Scientist: How can antibody loops grip a site that mixes strands and helices, with greasy side chains beside charged ones? The target is a DUF1652 domain-containing protein from an unclassified Pseudomonas.

Its sequence is: MFLSALELRNIVESSFLPKRCQCTLSPDLSMTVKVYSDRETDHLDLMVTGINAKHLNGCREINDLIAGLRSEMQHREANRPLHPDRKAL

The starting Fv is: VH: EVQLVESGGGLVQPGGSLRLSCAASGFTFSDFGMHWVRQAPGKGLEWVASIYLDDGDTYYADSVKGRFTISADTSKNTAYLQMNSLRAEDTAVYYCARDLGVAFYVFAYWGQGTLVTVSS VL: DIQMTQSPSSLSASVGDRVTITCRASQSIRNPLAWYQQKPGKAPKLLIYSASIYFSGVPSRFSGSRSGTDFTLTISSLQPEDFATYYCQQYDSSPYTFGQGTKVEIK

Computed backbone of the complex, before any changes:
């Protein structure tokens, strides 16, 4: 049984707690994930667009996605100092 | 909806200069990194330069360091590649590309490319 | 610098065949590995990123996997539109380096 869009969004968003996460899904099943910094208001630790949600129909596929996103976020934090309060323009 | 259009390619003599432009539309320009990738005729792909618009950081391939400068004008949604001291080995199709966002610096959207020929 | 060694450099296959292309990184890069498709005269198109994540609009017959420093692109049932050159690329750290490409030709 396929997950609903709401169920998929909830799983992805809850996977990054305590950081705030916004997951959006377009009608063509293109997904965007934003994970916000817990240190700076409105600063993004992660932003990915263009994720193909058509293939996120099972626990394995979703777990692989989440693991990949976490890995990339953690790698960036380790390799790049947290930016001083620099706003995206 | 995402569109990238390169311009400014042409024929130039060794030691000359050329400025490439990449006009972007269909997305919030400052949310992404912009990149230049080139492909010599009949050859593979080579990353050239990157600019990250959230902090203005720039990165260059060793082969172009000191000669090429990547920049952007956010008011015009345009990235640039200033190419100085051109050499024959710089002959290539130059693509601009947009990444997928913070922490994902993979080249998701590409322009059509602009040809740069460096020849005597 | 991280070198990406791609194999084979070319292959011939028929429609419906299962095709496997391998890319090896010269050092550990974790998951920042992408696969691109390029047809003659066209810009590359992103297929797979983070070793196994599908880009929007990519058919399910494409899949990516990782085992250590070895990365694999698989096309489960080759279609006529899949005859192209395929590139891997690491984006773990600059310089962002590509494999030398694999040309998939009609048999």
């Amino acid at each position: 049984m396929f997950l609903s869009a709401l169920e998929l969004r909830n799983i992805v968003e809850s996977s990054f707690l305590p950081k705030r996460c916004q997951c959006t899904l377009s009608p063509d099943l293109s997904m965007t994930v934003k994970v916000y910094s817990d240190r700076e208001t409105d600063h993004l630790d992660l932003m990915v667009t263009g994720i193909n949600a058509k293939h996120l129909n099972g626990c394995r596929e979703i777990n692989d996605l989440i693991a990949g996103l976490r890995s990339e976020m953690q790698h960036r934090e380790a390799n790049r100092p947290l930016h001083p309060d620099r706003k995206a323009l | 909806e995402v569109q990238l259009v390169e311009s400014g390619g042409g024929l130039v003599q060794p030691g000359g200069s050329l400025r490439l432009s990449c006009a972007a539309s269909g997305f919030t320009f400052s949310d992404f990194g912009m990149h230049w990738v080139r492909q010599a005729p009949g050859k593979g792909l080579e990353w050239v330069a990157s600019i990250y618009l959230d902090d203005g950081d720039t990165y260059y391939a060793d082969s172009v360091k000191g000669r090429f400068t990547i920049s952007a004008d956010t008011s015009k949604n345009t990235a640039y590649l200033q190419m100085n001291s051109l050499r024959a080995e710089d002959t290539a199709v130059y693509y601009c590309a947009r990444d997928l966002g913070v922490a994902f610096y993979v080249f998701a959207y590409w322009g059509q490319g602009t040809l740069v020929t460096v020849s005597s | 610098d991280i070198q990406m060694t791609q194999s084979p450099s070319s292959l011939s296959a028929s429609v419906g065949d299962r095709v496997t292309i391998t890319c090896r990184a010269s050092q550990s890069i974790r998951n920042p590995l992408a696969w691109y498709q390029q047809k003659p005269g066209k810009a590359p198109k992103l297929l797979i990123y983070s070793a196994s994540i599908y880009f929007s609009g990519v058919p399910s017959r494409f899949s990516g996997s990782r085992s250590g420093t070895d990365f694999t692109l698989t096309i489960s049932s080759l279609q006529p539109e899949d005859f192209a050159t395929y590139y891997c690329q690491q984006y773990d750290s600059s310089p962002y380096t590509f494999g030398q490409g694999t040309k998939v030709e009609i048999k």

Colleague: Burying the greasy parts must not strand the charges. Every structure and binding effect here is inferred by computation, not observed. Numbering is sequential along each chain, and residues without a VH or VL label are the target's.

Scientist: The first round combines VH D55N/F104W with VL Y54N. The start has no reliable pose to show contacts. Does the variant hold on as well?

Colleague: No, it is predicted to hold less well. Its pose is also uncertain, so contacts offer no explanation. The start remains the parent.

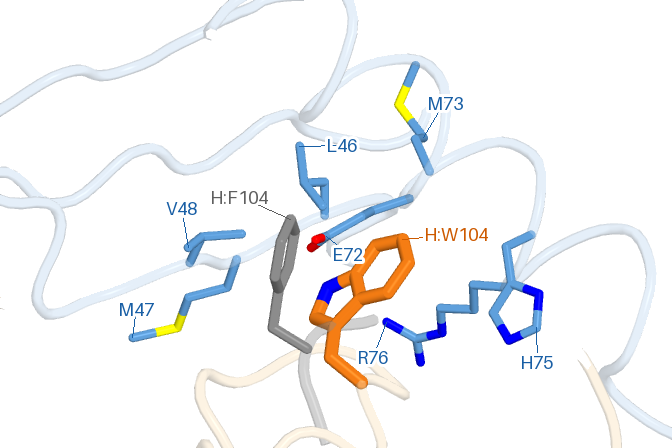
VH F104W near target Leu46, Val48 and Glu72, with the old side chain gray, the new one orange and target residues blue. Only one of the repeated predictions is pictured each time, with dashes for its possible hydrogen bonds; only those that persist from model to model count as bonds in the text.

Scientist: What does VL P32F/F55R do to the strength of that still unsettled complex?

Colleague: It strengthens it, by prediction, and becomes the parent. A pose emerges: VL Phe32 in CDR-L1 lies against helix residues Ser71, Glu72 and His75, while the VL Arg55 backbone in CDR-L2 hydrogen-bonds to Asn52. The ring plausibly offers the helix a broader face than proline, though neither substitution is isolated.

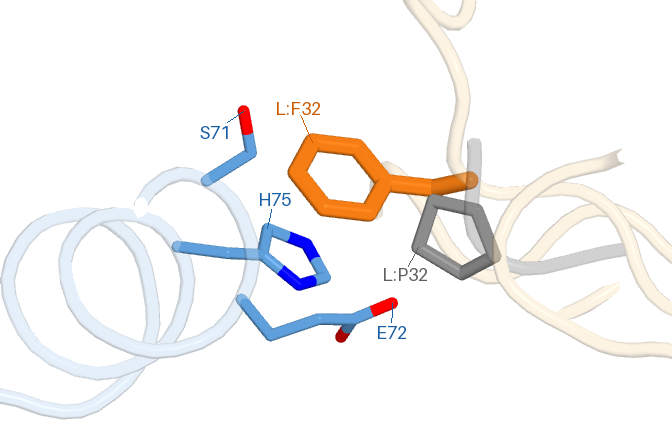
VL P32F beside target Ser71, Glu72 and His75.

Scientist: VL Ser56 in CDR-L2 hydrogen-bonds to Ser30 and pairs backbones with Gly50. Does S56F reduce the hold?

Colleague: No, the predicted hold is about the same, so the parent stays. The ring covers Asp28, Leu29, Ser30 and Gly50 and the backbone pairing survives. Added packing may just repay the lost hydroxyl bond.

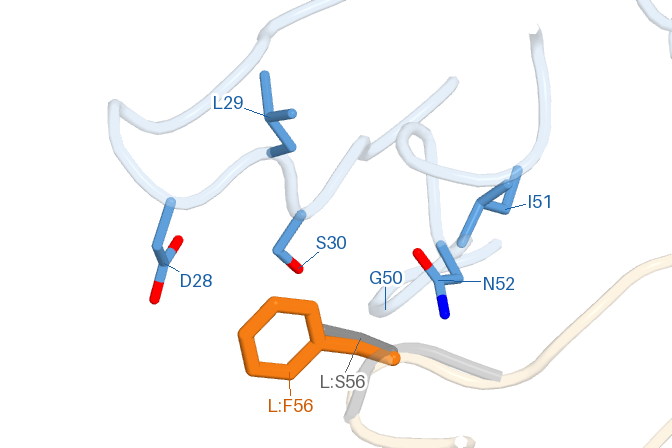
VL S56F near target Asp28, Leu29, Ser30 and Gly50.

Scientist: VL F32W/R55Y alters the ring on the helix and the residue bonded to Asn52. Would it beat the parent?

Colleague: Probably not; it is predicted to fall short and is dropped. The pose becomes unreliable again. Tryptophan may be too bulky there, but the tyrosine could also be responsible.

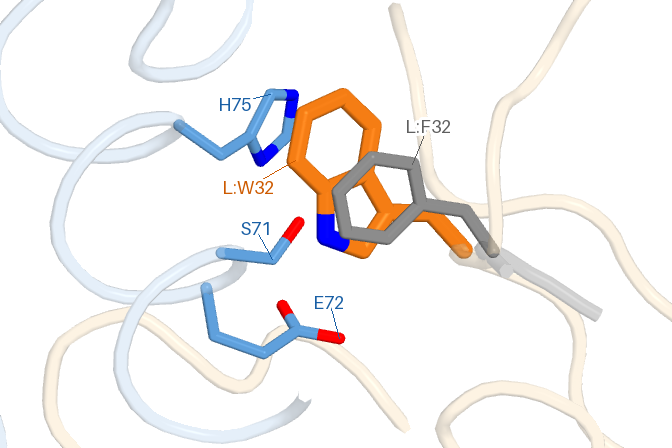
VL F32W beside target Ser71, Glu72 and His75.

Scientist: VH Tyr52 in CDR-H2 rests against Arg80. Would VH Y52E with VL R55F, at that Asn52 contact, tighten or loosen the grip?

Colleague: Neither, by prediction, and the parent stays. VH Glu52 finds no lasting partner and some CDR-H3 packing goes, while VL Phe55 touches Gly50 and keeps the Asn52 bond. That bond uses backbone, so it apparently needs no arginine.

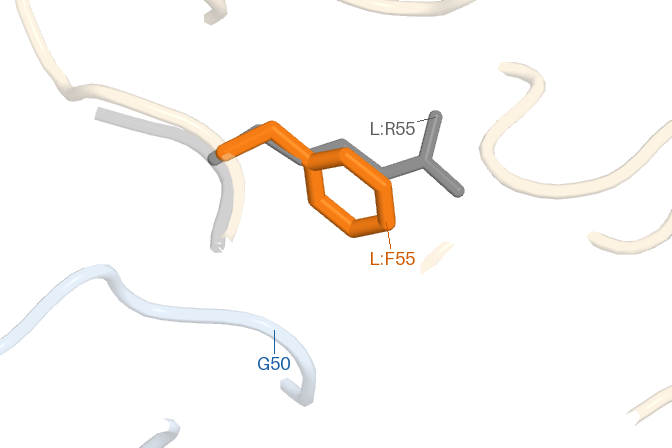
VL R55F beside target Gly50.

Scientist: VH Ala103 in CDR-H3 sits against Arg76. Explain what A103G does to binding.

Colleague: It enhances predicted binding and is kept. Glycine only grazes Arg76 and Arg80, and neighbouring residues lose packing on Leu46, Met47 and Val48. Contacts don't explain the gain; perhaps the loop turns more easily.

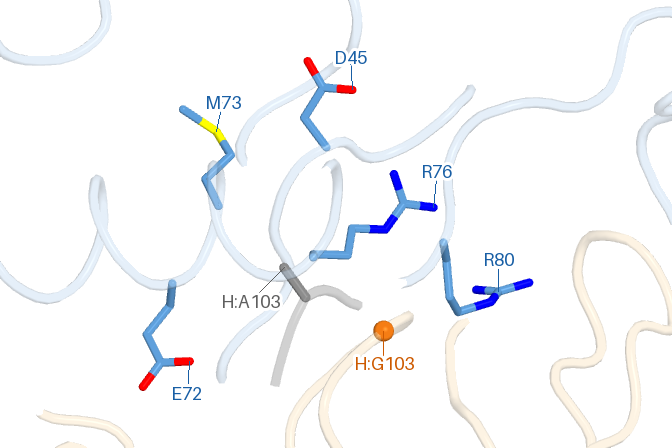
VH A103G near target Arg76 and Arg80.

Scientist: Next door, VH Phe104 touches Leu46, Val48 and Glu72. Does the F104P variant hold on as well?

Colleague: Yes, and better in the prediction, so it becomes the parent. Proline still meets Val48 and Glu72. VH Leu100 and VH Val102 regain their strand packing, although VH Asp55 loses a salt bridge to Arg86. A compact, rigid ring may set the loop against the strand.

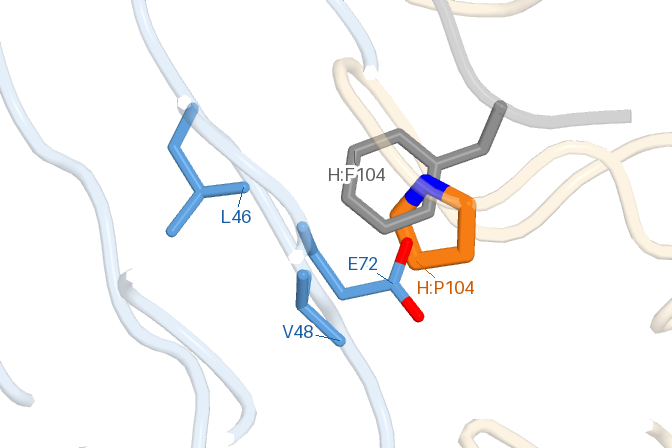
VH F104P near target Leu46, Val48 and Glu72.

Scientist: VH Tyr52 contacts Arg80, and framework VL Tyr49 contacts Val48. What does VH Y52F with VL Y49R do to the complex?

Colleague: It weakens it greatly in the model and is discarded. VH Phe52 still meets Arg80, while VL Arg49 leaves Val48 for a salt bridge with Glu72. I suspect the new charge pair cannot replace aromatic cover on valine, though both substitutions could matter.

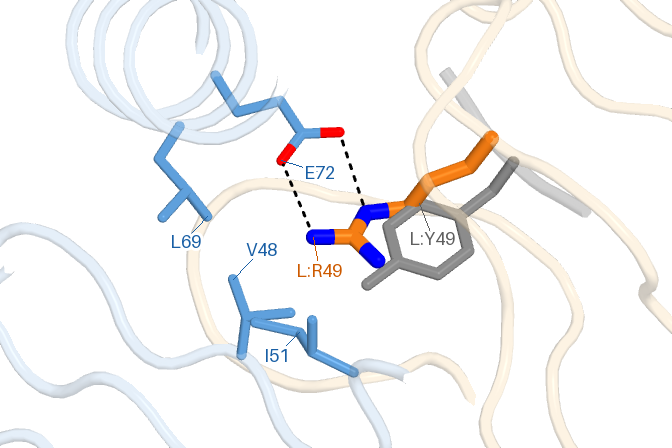
VL Y49R among target Val48, Ile51, Leu69 and Glu72.

Scientist: VL Ser56 now also hydrogen-bonds to the Gly50 and Ile51 backbones. Does S56F reduce this parent's hold?

Colleague: No, the predicted hold is essentially unaffected, and serine stays. Phenylalanine again spreads across Asp28 to Ser30 and Gly50, seemingly an even trade of polar bonds for packing.

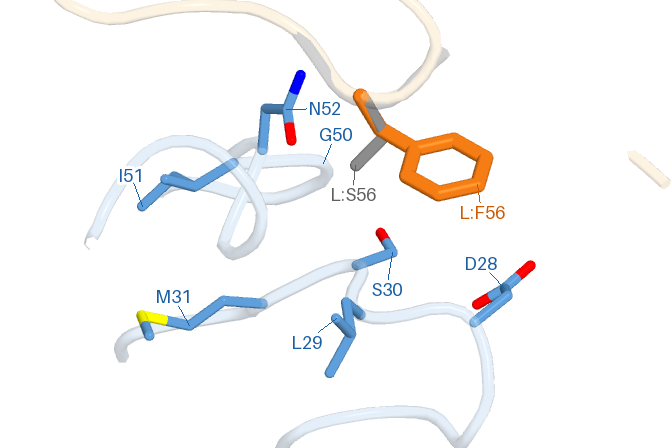
VL S56F near target Asp28, Ser30, Gly50 and Ile51.

Scientist: VH Asp54 forms salt bridges with Arg76 and Arg80, VH Asp57 has no stable partner, and VH Leu100 touches Val48 and hydrogen-bonds to Thr49 through its backbone. Would VH D54E/D57S/L100F beat the parent?

Colleague: Most likely yes, by prediction, and all three carry forward. VH Glu54 only brushes those arginines, and VH Ser57 brushes Arg86. VH Phe100 keeps Val48 but loses the Thr49 bonds, while the VH Gly101 backbone gains one to Arg76. The loop may sit better, but no single substitution earns the credit.

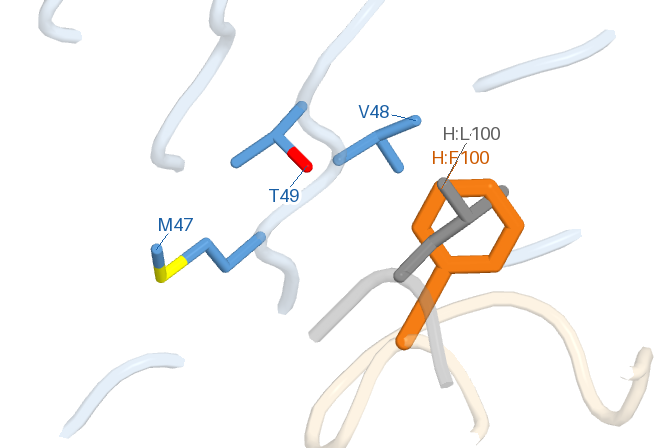
VH L100F beside target Met47, Val48 and Thr49.

Scientist: VL Phe32 still lies on Ser71, Glu72 and His75, and VL Arg55 still bonds to Asn52. Would VL F32Y/R55F tighten or loosen the grip?

Colleague: Loosen it sharply, the model says, so the parent stands. VL Tyr32 hydrogen-bonds to Ser71 and VL Phe55 touches Gly50, but VH Gly101 loses Arg76 and VL Ser56 loses bonds to the strand. Since R55F appeared in an even round earlier, I tentatively suspect the hydroxyl shifts the fit.

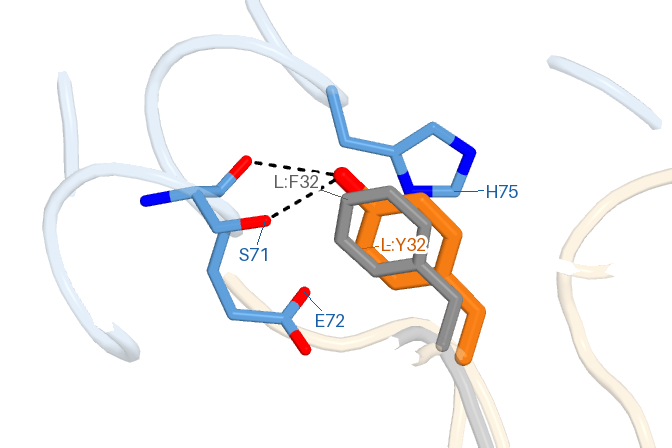
VL F32Y beside target Ser71, Glu72 and His75.

Scientist: VH Tyr59 in CDR-H2 leans on Arg86, and VH Tyr109 in CDR-H3 skims Thr49. Explain what VH Y59W/Y109G does.

Colleague: It leaves predicted binding about unchanged and isn't adopted. Neither new residue keeps a stable contact, suggesting both positions are peripheral.

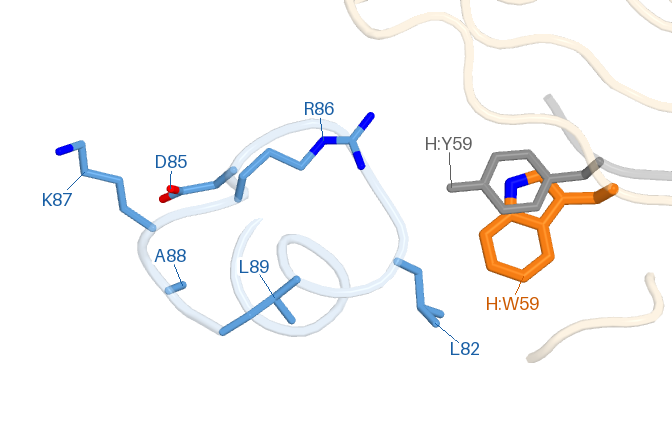
VH Y59W near target Asp85, Arg86 and Leu89.

Scientist: In CDR-L2, VL Ser50 hydrogen-bonds to Glu72, and VL Ser56 bonds to Ser30, Gly50 and Ile51. Does VL S50T/S56F hold on as well?

Colleague: Yes, and better, as modelled; it becomes the parent. VL Thr50 keeps the Glu72 bond and also reaches Gly68, while VL Phe56 covers its familiar patch. VL Asn31 gains a bond to Ser71, and the VH Gly103 backbone one to Arg76. S56F alone was neutral on earlier parents, so threonine's extra methyl, or the combination, probably helps.

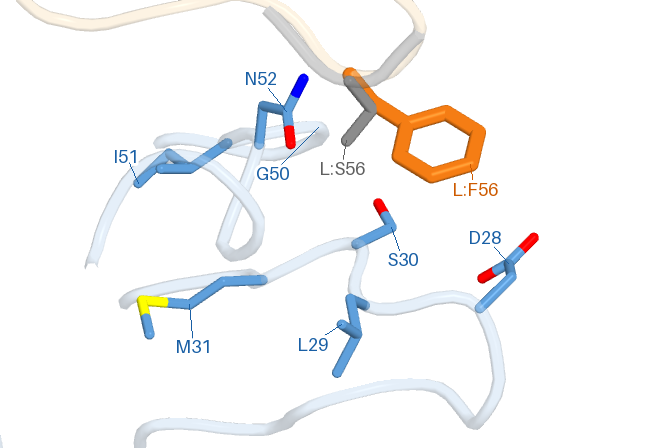
VL S56F near target Asp28, Leu29, Ser30 and Gly50.

Scientist: VH Gly56 in CDR-H2 hardly reaches Leu89, and VH Pro104 meets Val48 and Glu72. What does VH G56W/P104G do to the complex?

Colleague: It weakens predicted binding severely and is dropped. Neither new residue holds a contact, VH Val102 loses its backbone pairing with Met47, and VH Gly103 loses Arg76. That fits proline bracing the loop, although tryptophan may contribute.

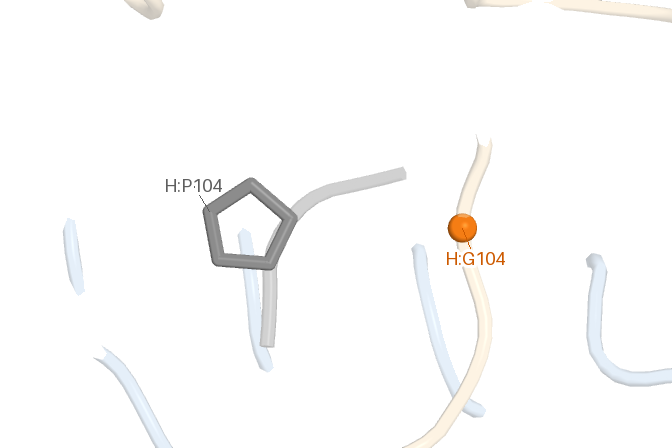
VH P104G, with the old binder laid onto the new pose and no target residue close enough to draw.

Scientist: VL Thr50 touches Gly68 and bonds to Glu72; VL Phe56 covers Asp28 to Ser30 and Gly50. Does VL T50M/F56N reduce the hold?

Colleague: Yes, the predicted hold drops steeply, and the parent stays. VL Met50 still packs but loses the Glu72 bond, VL Asn56 bonds to Asp28, and VL Ile53 slips off Ile51 and Leu69. Position 56 has tolerated both serine and phenylalanine, so a long side chain without a hydroxyl at 50 is the likelier cause.

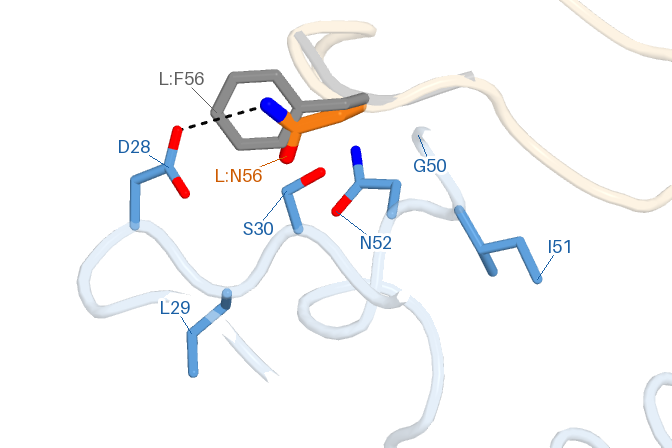
VL F56N near target Asp28, Ser30 and Gly50.

Scientist: Which design comes out best overall?

Colleague: The one carrying VH D54E/D57S/L100F/A103G/F104P and VL P32F/S50T/F55R/S56F. It is predicted to bind far better than the start, with a confidently modelled interface.

Its sequence is: VH: EVQLVESGGGLVQPGGSLRLSCAASGFTFSDFGMHWVRQAPGKGLEWVASIYLEDGSTYYADSVKGRFTISADTSKNTAYLQMNSLRAEDTAVYYCARDFGVGPYVFAYWGQGTLVTVSS VL: DIQMTQSPSSLSASVGDRVTITCRASQSIRNFLAWYQQKPGKAPKLLIYTASIYRFGVPSRFSGSRSGTDFTLTISSLQPEDFATYYCQQYDSSPYTFGQGTKVEIK

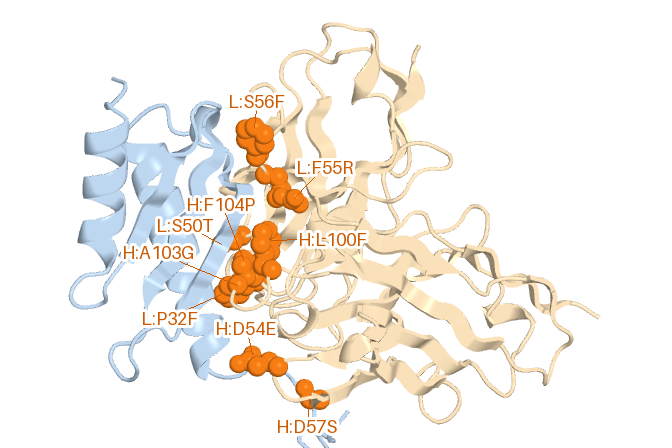
The whole final complex, with the target pale blue, the binder pale orange and side chains that differ from the start as orange spheres.

Scientist: So what does this target want?

Colleague: The predictions favor nonpolar cover on the strands, with backbone bonds to Met47, Gly50 and Asn52. VH Phe100, VH Pro104 and VL Tyr49 surround Val48, VH Val102 lies along Leu44 to Leu46, and VL Ile53 meets Ile51, Leu65 and Leu69. In CDR-H3, they favor glycine at 103 and proline at 104, with backbone bonds to Arg76. On the helix, they favor phenylalanine at VL 32 and a small hydroxyl side chain at VL 50, bonding to Glu72 alongside VL Tyr91. VL 56 accepts serine or phenylalanine.

They argue against larger or more polar rings at VL 32, arginine at VL 49, methionine at VL 50 and glycine at VH 104, though each came with another substitution. A new salt bridge or hydrogen bond seems a poor bargain if it disturbs the surrounding fit.